Side-chain substitutions in a minibinder against ribonuclease VapC

The target is ribonuclease VapC from Planctomycetales.

Target sequence: MHPRTLLDTDVLSGLMKRNQTALNRARKYLSIHQSFTISLMTRFELMRGLQVKQASAQLAAFAVFCNNNVVLPLNDNVIVRAAEIYADLYRRGALIPDADILIAATAIENDLVLATNNVDDFARIADLQIDNWLTSS

Starting binder sequence: QRDRARAFLRSRREAAEDALELLVGDDDDDEELLRLLREYLEARRSGNPEEYVAAMARIRRRRRRRR

Predicted structure:
Amino acid sequence: MHPRTLLDTDVLSGLMKRNQTALNRARKYLSIHQSFTISLMTRFELMRGLQVKQASAQLAAFAVFCNNNVVLPLNDNVIVRAAEIYADLYRRGALIPDADILIAATAIENDLVLATNNVDDFARIADLQIDNWLTSS
Amino acid sequence: QRDRARAFLRSRREAAEDALELLVGDDDDDEELLRLLREYLEARRSGNPEEYVAAMARIRRRRRRRR
Repeated sequence: MHPRTLLDTDVLSGLMKRNQTALNRARKYLSIHQSFTISLMTRFELMRGLQVKQASAQLAAFAVFCNNNVVLPLNDNVIVRAAEIYADLYRRGALIPDADILIAATAIENDLVLATNNVDDFARIADLQIDNWLTSS
Repeated sequence: QRDRARAFLRSRREAAEDALELLVGDDDDDEELLRLLREYLEARRSGNPEEYVAAMARIRRRRRRRR
């Protein structure tokens, strides 16, 4: 089964580095769902890294990627959910970075599985389904 | 008109596939590809489907020649 999935920054970076496991998963995913989905937070994280490197060609290619795939906004219900996740993790002494909390909230509020290599951090979040496209199992 | 509708439907999935291949491509020093990508992005901002579909076709042709 190939559920609707939100790709995080690590997975996109792995694709850019030609990780073969991720590429096989990505191609199969498109055969079923026709486009990728990322959060606006992931767009920011990729863009800032490419801007730091002044990677003009990669910036243009990523802009094309964003224009031809789905980039989900940080709307009000995502922000409310992110604040709830933050408070729960804070009370448990298990905080993760704000960017990761916003990505998780985006996945939850849009009924998406999160594809990430950072399984241990995201596993702390209730109601989040996780998959890792960078490893074979 | 039917041909244009087919091009739009076909191009949605193909565009995502093309975008993936551009993202993973080894073309960092290809100045012609960079120019074509910028043309595509400009055509996309203008909102003219015939223009950005044609621009993507040029990108696809360039990448096949550089492979």

All structures and outcomes described here are computed predictions, not laboratory measurements.

1. The first step, L20F/L41Y, is predicted to bind more weakly than the starting design, which stays in place. In binder helix 1, Phe20 keeps leucine's contact with target Phe36 and also reaches target Leu15, Leu23 and Ala26. In helix 2, Leu41 lies against target Ala60, Ala63 and Val64, whereas Tyr41 retains only Ala63. Binder Val24 also loses its backbone hydrogen bond to target Arg18. The losses may outweigh the gains, but neither substitution can be blamed alone.

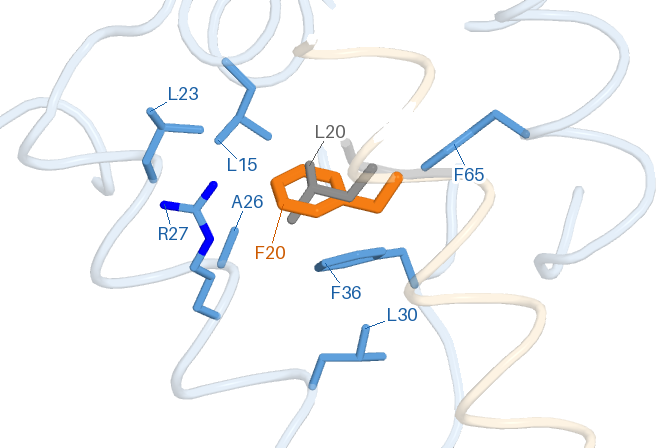
L20F, with the old side chain in gray, the new one in orange and target residues, including Leu15, Ala26 and Phe36, in blue. Here and below, any dashes link polar atoms that lie close in one sampled model; the discussion ignores those that don't recur across predictions.

2. With D28E, the binder is predicted to bind more tightly, and this becomes the best design so far. Asp28, in the loop after binder helix 1, only grazes target Ala57, while Glu28 rests against it. The extra methylene probably supplies useful reach without altering the charge, although binder Val24 loses contact with target Leu23.

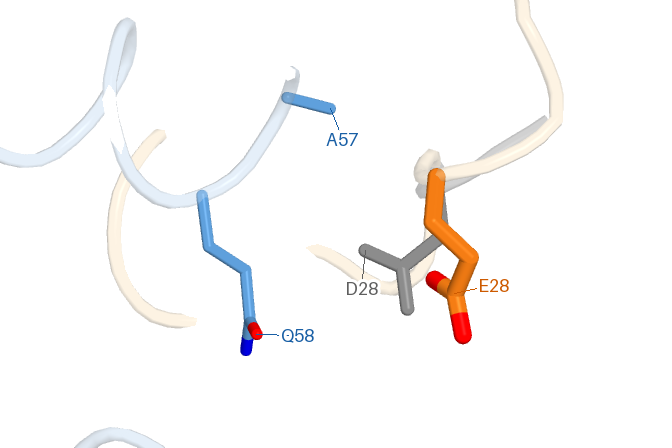
D28E beside target Ala57 and Gln58.

3. E17Q/V24Y weakens predicted binding and is dropped. Binder Gln17 settles against target Leu30, and Tyr24 trades valine's contact with target Leu15 for target Met16, Arg18 and Leu23. Meanwhile, the salt bridge between binder Glu21 and target Arg27 disappears. That charge pair may be worth more than the added contacts.

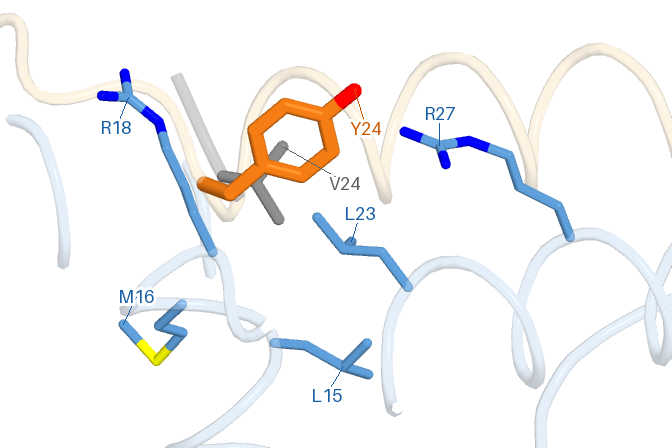
V24Y among target Leu15, Met16, Arg18, Leu23 and Arg27.

4. The single substitution A16I is predicted to bind much more weakly, so alanine stays. Ala16, in binder helix 1, sits against target Leu30 and Ser35; isoleucine meets target Arg27, Leu30 and Ser31. New polar contacts form nearby, but binder Ala15 and Ala19 come away from target Asn68 and Val64, respectively. The bulkier side chain seems to shift the helix into a less favorable position.

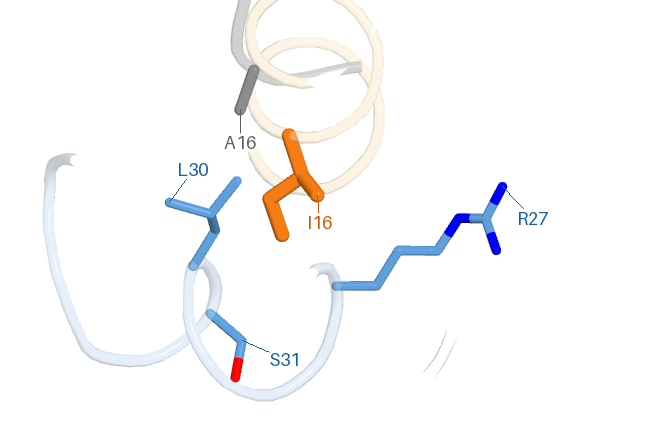
A16I near target Arg27, Leu30 and Ser31, with the old binder superimposed on the new pose.

5. Much weaker binding is also predicted for L20V/L41S, which is discarded. Binder Leu20 normally touches target Phe36, and binder Leu41 covers target Ala60, Ala63 and Val64. The variant cannot be placed reliably on the target, so its contacts are unknown. Shortening one leucine and making the other small and polar plausibly removes hydrophobic support from both helices.

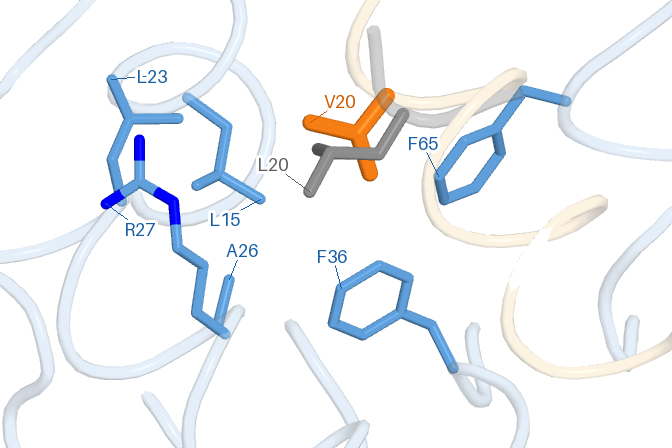
L20V with surrounding target residues, including Leu15, Phe36 and Phe65.

6. L23F/V24I leaves predicted binding about the same and is not adopted. Binder Phe23 keeps leucine's contacts with target Met16, Phe62 and Phe65 and adds target Leu12. Binder Ile24 preserves valine's interactions and adds target Leu23. This nonpolar patch appears to accept somewhat larger hydrophobic side chains without rewarding them.

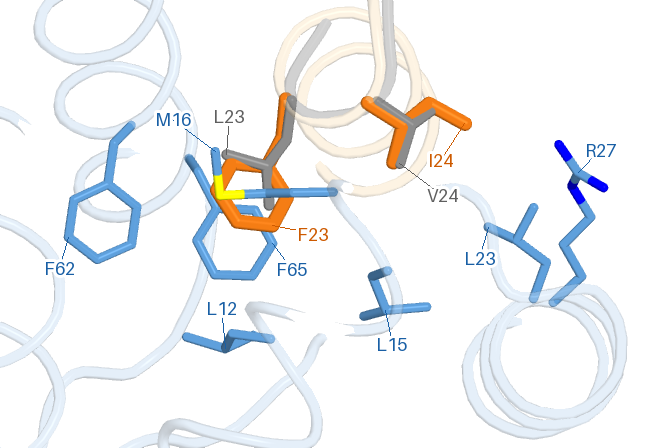
L23F/V24I against target Leu12, Leu15, Met16, Leu23, Phe62 and Phe65.

7. The L20F/L23K variant is predicted to bind far more weakly and is set aside. It has no dependable modelled arrangement from which to read contacts. Binder Leu23 ordinarily sits among target Met16, Phe62 and Phe65, where burying a charged lysine should be costly. That is a likely explanation, although this step does not separate the substitutions.

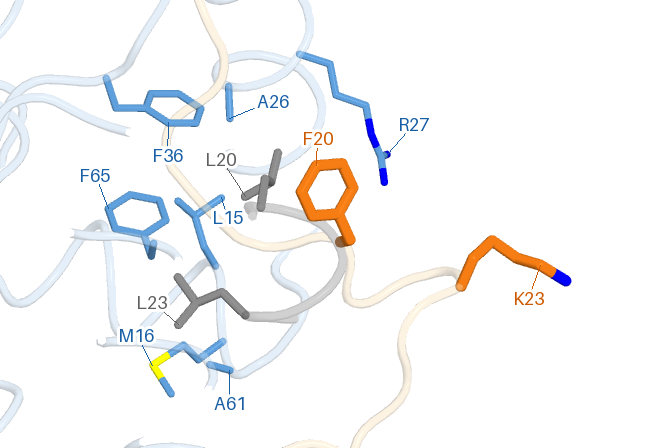
L20F/L23K overlaid on the earlier design's pose, near target Leu15, Met16, Phe36 and Phe65.

8. V24Y/E28R makes predicted binding much weaker, and neither substitution is kept. Binder Tyr24 again leaves target Leu15 for target Met16, Arg18 and Leu23. It also hydrogen bonds to target Arg27, which loses its salt bridge with binder Glu21. In the binder loop, Arg28 makes only glancing contact with target Ala57. Both Tyr24 variants lack the bridge, suggesting that the ring disrupts it, and the loop's charge reversal may add to the cost.

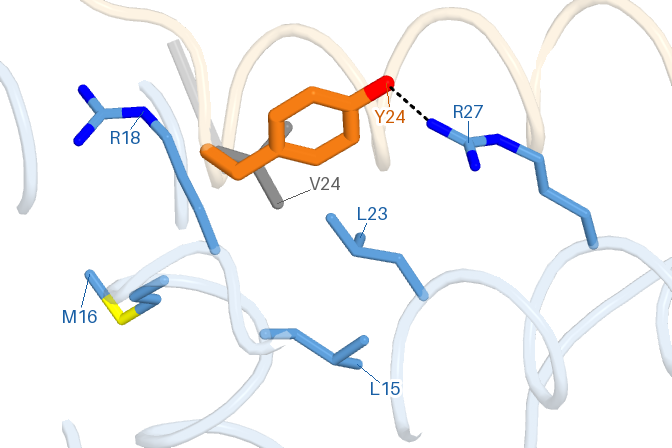
V24Y with target Arg27 and neighboring Leu15, Met16, Arg18 and Leu23.

9. For E50R, predicted binding is essentially unchanged, and Glu50 stays. This position lies in binder helix 3, where neither side chain makes lasting contact with the target. Reversing a charge probably matters little this far from the interface.

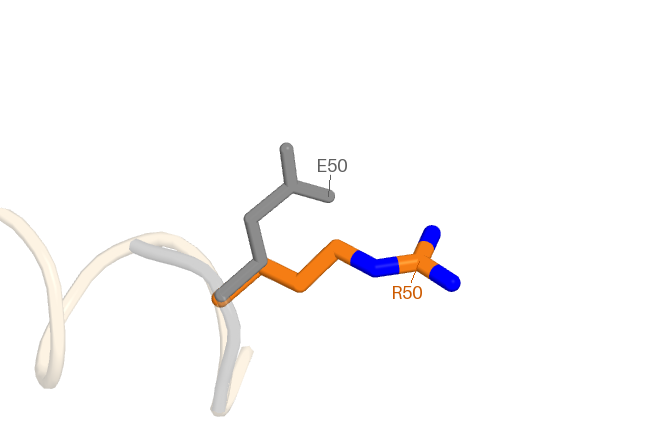
E50R, with no target residue near enough to show.

10. A binder carrying A19F is predicted to bind much more weakly and goes no further. In helix 1, Phe19 keeps alanine's contacts with target Val64 and Phe65 and extends to target Asn68, which loses contact with binder Ala15. Other contacts appear elsewhere, so lost contact alone hardly explains the drop. The ring may be too large for a spot where the helix approaches the target closely.

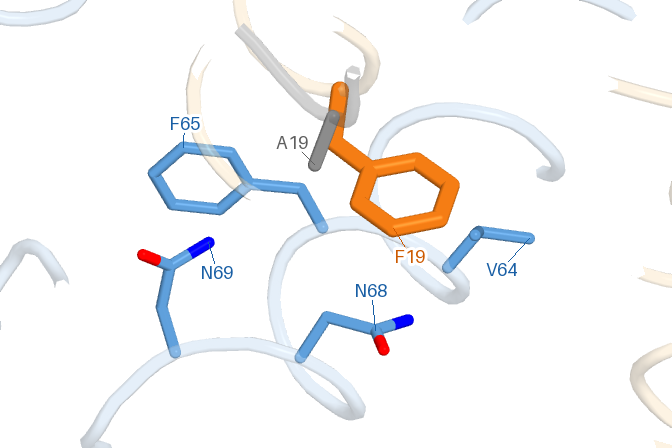
A19F facing target Val64, Phe65, Asn68 and Asn69.

11. Next comes R13L/L41Y, which is predicted to bind more weakly and is rejected. Binder Leu13 touches target Leu30 and Gln34, as arginine does. Binder Tyr41 gives up target Ala60 and Ala63, keeps Val64 and reaches Asn67. Its neighbors Tyr40 and Arg44 lose their hydrogen bonds to target Asn68 and Asn67. Both Tyr41 variants fare worse, hinting that leucine fits this surface better, though tyrosine is not tested alone.

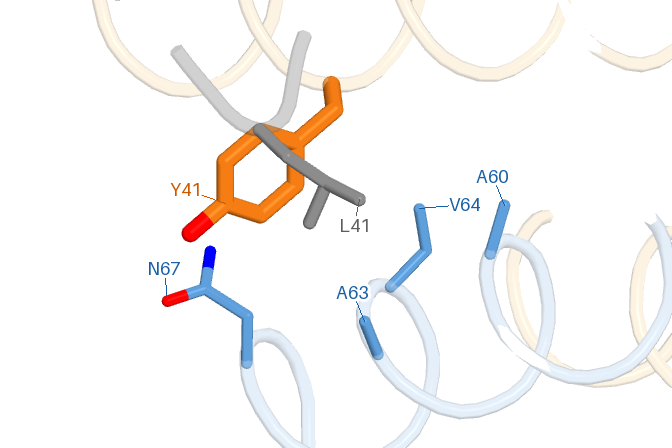
L41Y alongside target Ala60, Ala63, Val64 and Asn67.

12. On its own, E21M gives weaker predicted binding, so glutamate is retained. Glu21 in binder helix 1 forms the salt bridge with target Arg27, which the uncharged methionine merely brushes. This isolated substitution supports the inference from steps 3 and 8 that the charge pair matters.

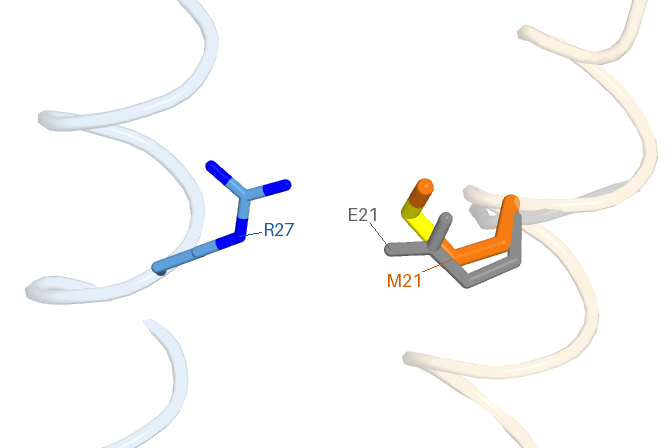
E21M opposite target Arg27.

13. A19S/L37M is predicted to bind more tightly, and both substitutions join Glu28 in the best design so far. Binder Ser19 keeps alanine's contacts with target Val64 and Phe65 and adds a hydrogen bond to target Asn69. In binder helix 2, Leu37 touches only target Ala60, whereas flexible Met37 also spreads over target Ala57, Ala61 and Val64. Either the small hydroxyl-bearing side chain or the wider nonpolar coverage could account for the gain.

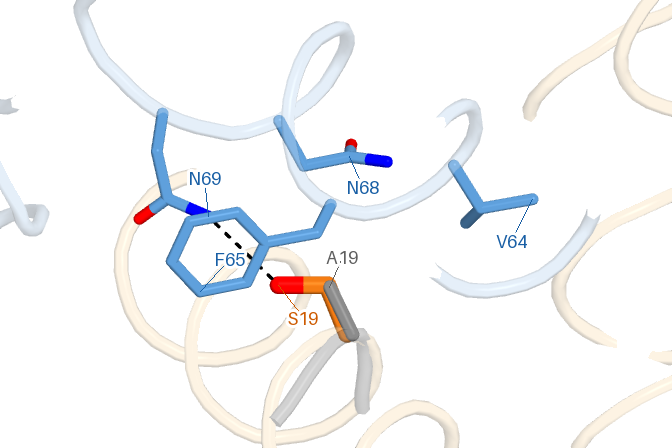
A19S next to target Val64, Phe65, Asn68 and Asn69.

14. Adding L20F/D26V tightens predicted binding, making this the best design so far. Binder Phe20 extends leucine's contact with target Phe36 to target Leu15, Ala26 and Phe65. In the binder loop, Asp26 only skims target Arg18, while Val26 lies against target Ala57, Gln58 and Ala61. Binder Glu28 also gains a hydrogen bond to the backbone of target Ser56. Better hydrophobic filling is a plausible cause, but Phe20 also appears in steps 1 and 7, so the credit belongs to the pair.

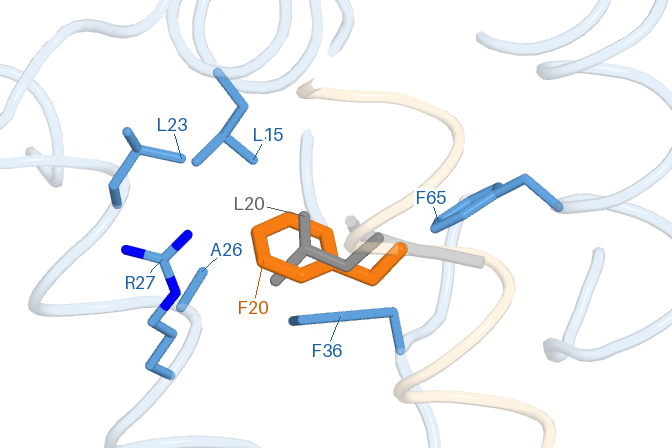
L20F amid target residues including Leu15, Ala26, Phe36 and Phe65.

15. With A16Y/R44A, the design is predicted to bind more weakly, and the pair is dropped. Binder Tyr16 reaches beyond target Ser35 to Gln34 and Asn68, but binder Arg13 loses its hydrogen bond to the backbone of target Leu30. In binder helix 2, Ala44 lacks arginine's hydrogen bond to the backbone of target Asn67 and scarcely reaches that residue. Crowding at position 16, lost reach at position 44, or both may be responsible.

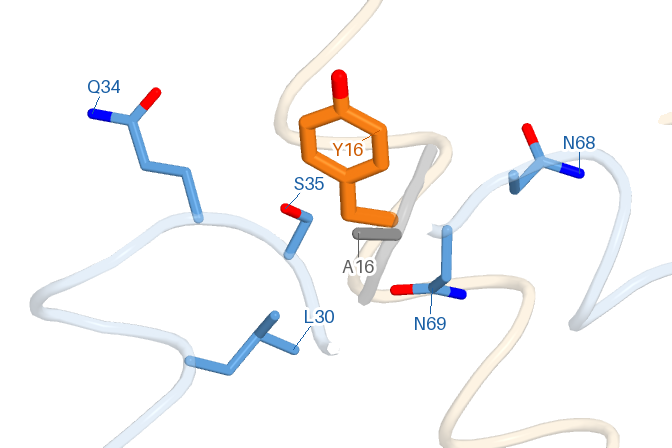
A16Y near target Leu30, Gln34, Ser35, Asn68 and Asn69.

16. A15R/V24L is predicted to bind about as tightly as the best design so far, which stands. Binder Arg15 touches target Asn68 just as alanine does. Binder Leu24 keeps valine's contacts with target Leu15 and Leu23 but loses the backbone hydrogen bond to target Arg18. Preserving the nonpolar contacts may be enough here.

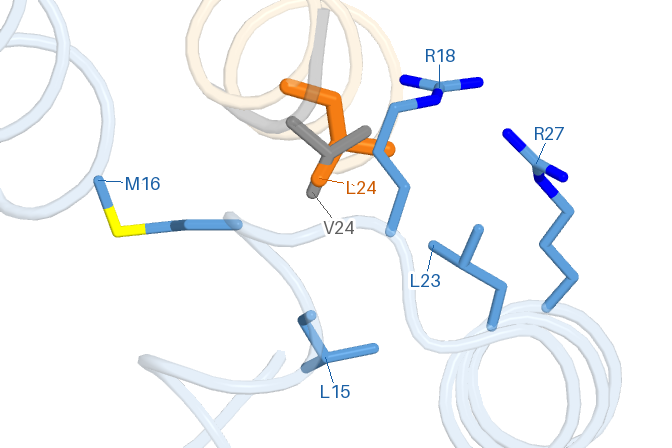
V24L beside target Leu15, Met16, Arg18, Leu23 and Arg27.

17. Predicted binding hardly moves with L9M/R12M, so neither substitution is carried forward. Binder Met9 makes fuller contact with target Gln34 than leucine does, while Met12, like arginine before it, only grazes the target. This early stretch of helix 1 appears peripheral to the interface.

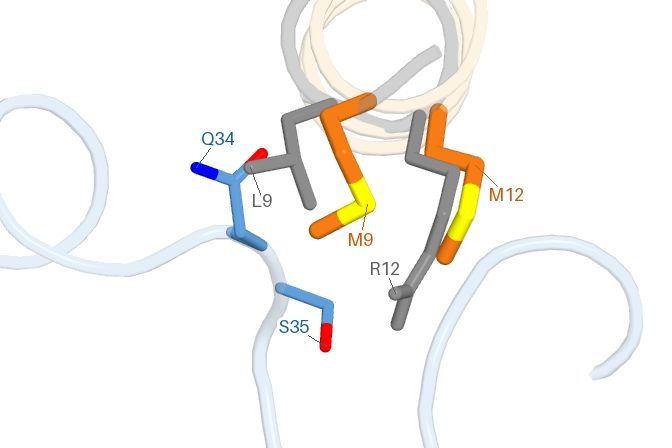
L9M/R12M by target Gln34 and Ser35.

18. The pair F20E/D27N is predicted to bind far more weakly and is discarded. Its placement on the target is too uncertain to assign contacts. Binder Asp27 has only a marginal contact with target Ala57, whereas binder Phe20 occupies the pocket lined by target Leu15, Ala26, Phe36 and Phe65. Replacing that ring with a carboxylate is the likelier cause, though it is not isolated.

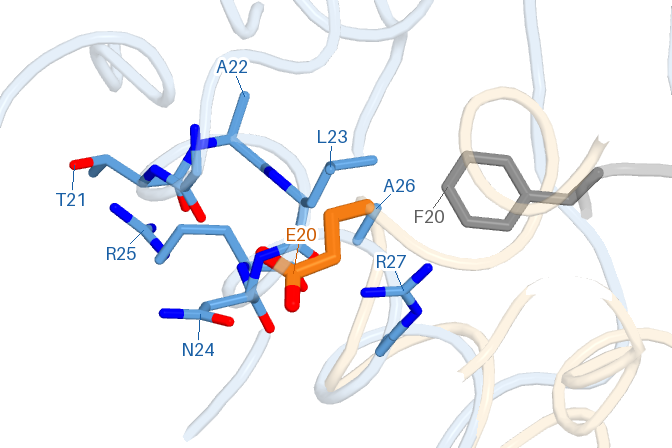
F20E overlaid on the earlier design's pose, with target residues Gln20 through Arg27.

19. A16T/E17F brings no appreciable change in predicted binding and is not kept. Binder Thr16 retains target Ser35, adds target Leu30 and hydrogen bonds to the backbone of target Asn68. However, binder Phe17 has less contact with Leu30 than glutamate does, and binder Ala15 parts from Asn68. The gains and losses may cancel. Threonine, smaller than isoleucine or tyrosine, seems easier to accommodate at position 16.

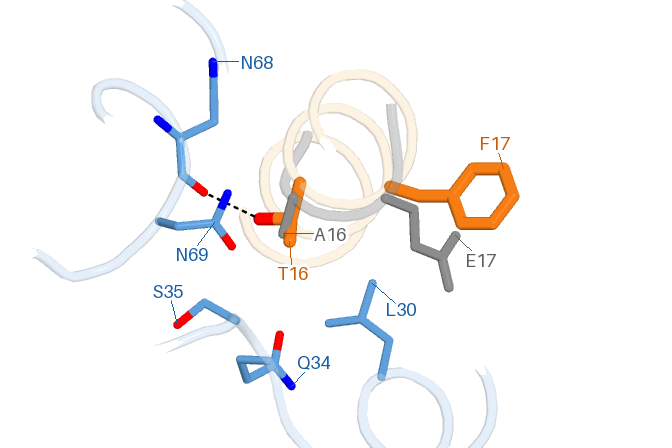
A16T/E17F with target Leu30, Gln34, Ser35, Asn68 and Asn69.

The best design overall comes from step 14 and carries A19S/L20F/D26V/D28E/L37M. It is predicted to bind much more tightly than the starting design, and its interface is modelled with confidence.

Final binder sequence: QRDRARAFLRSRREAAEDSFELLVGVDEDDEELLRLMREYLEARRSGNPEEYVAAMARIRRRRRRRR

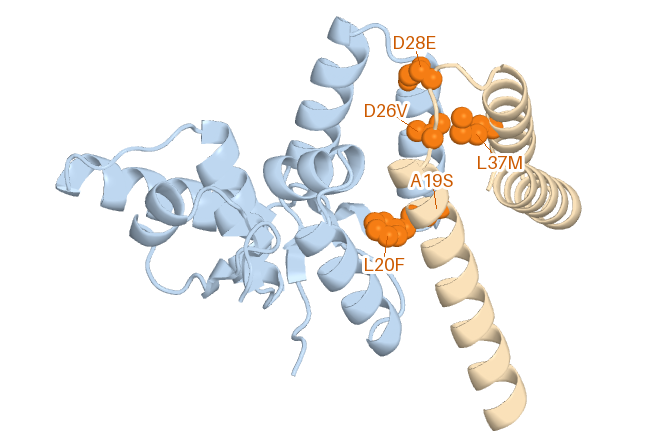
The final complex, with the target in pale blue, the binder in pale orange and side chains that differ from the start as orange spheres.

Against this target, the predictions favor a hydrophobic center on binder helix 1. Binder Phe20 fills the pocket around target Phe36, binder Leu23 meets target Met16, Phe62 and Phe65, and an aliphatic residue at binder position 24 covers target Leu15. Beside them, the preference is for small side chains at binder positions 16 and 19, with Ser19 hydrogen bonding to target Asn69, and for Glu21 paired with target Arg27.

In the binder loop, the favored design sets Val26 against target Ala57 and Ala61, while Glu28 hydrogen bonds to the target backbone from Ser56 to Gln58. On binder helix 2, nonpolar Met37 and Leu41 cover the alanine-rich surface around target Ala60, and Tyr40 and Arg44 supply hydrogen bonds to target Asn68 and Asn67.

The predictions argue most directly against bulk at binder positions 16 and 19 and against removing the Glu21 charge. Paired substitutions also suggest avoiding charge at positions 20 and 23, tyrosine at 24 or 41, arginine at 28, and shortened side chains at 20, 41 or 44.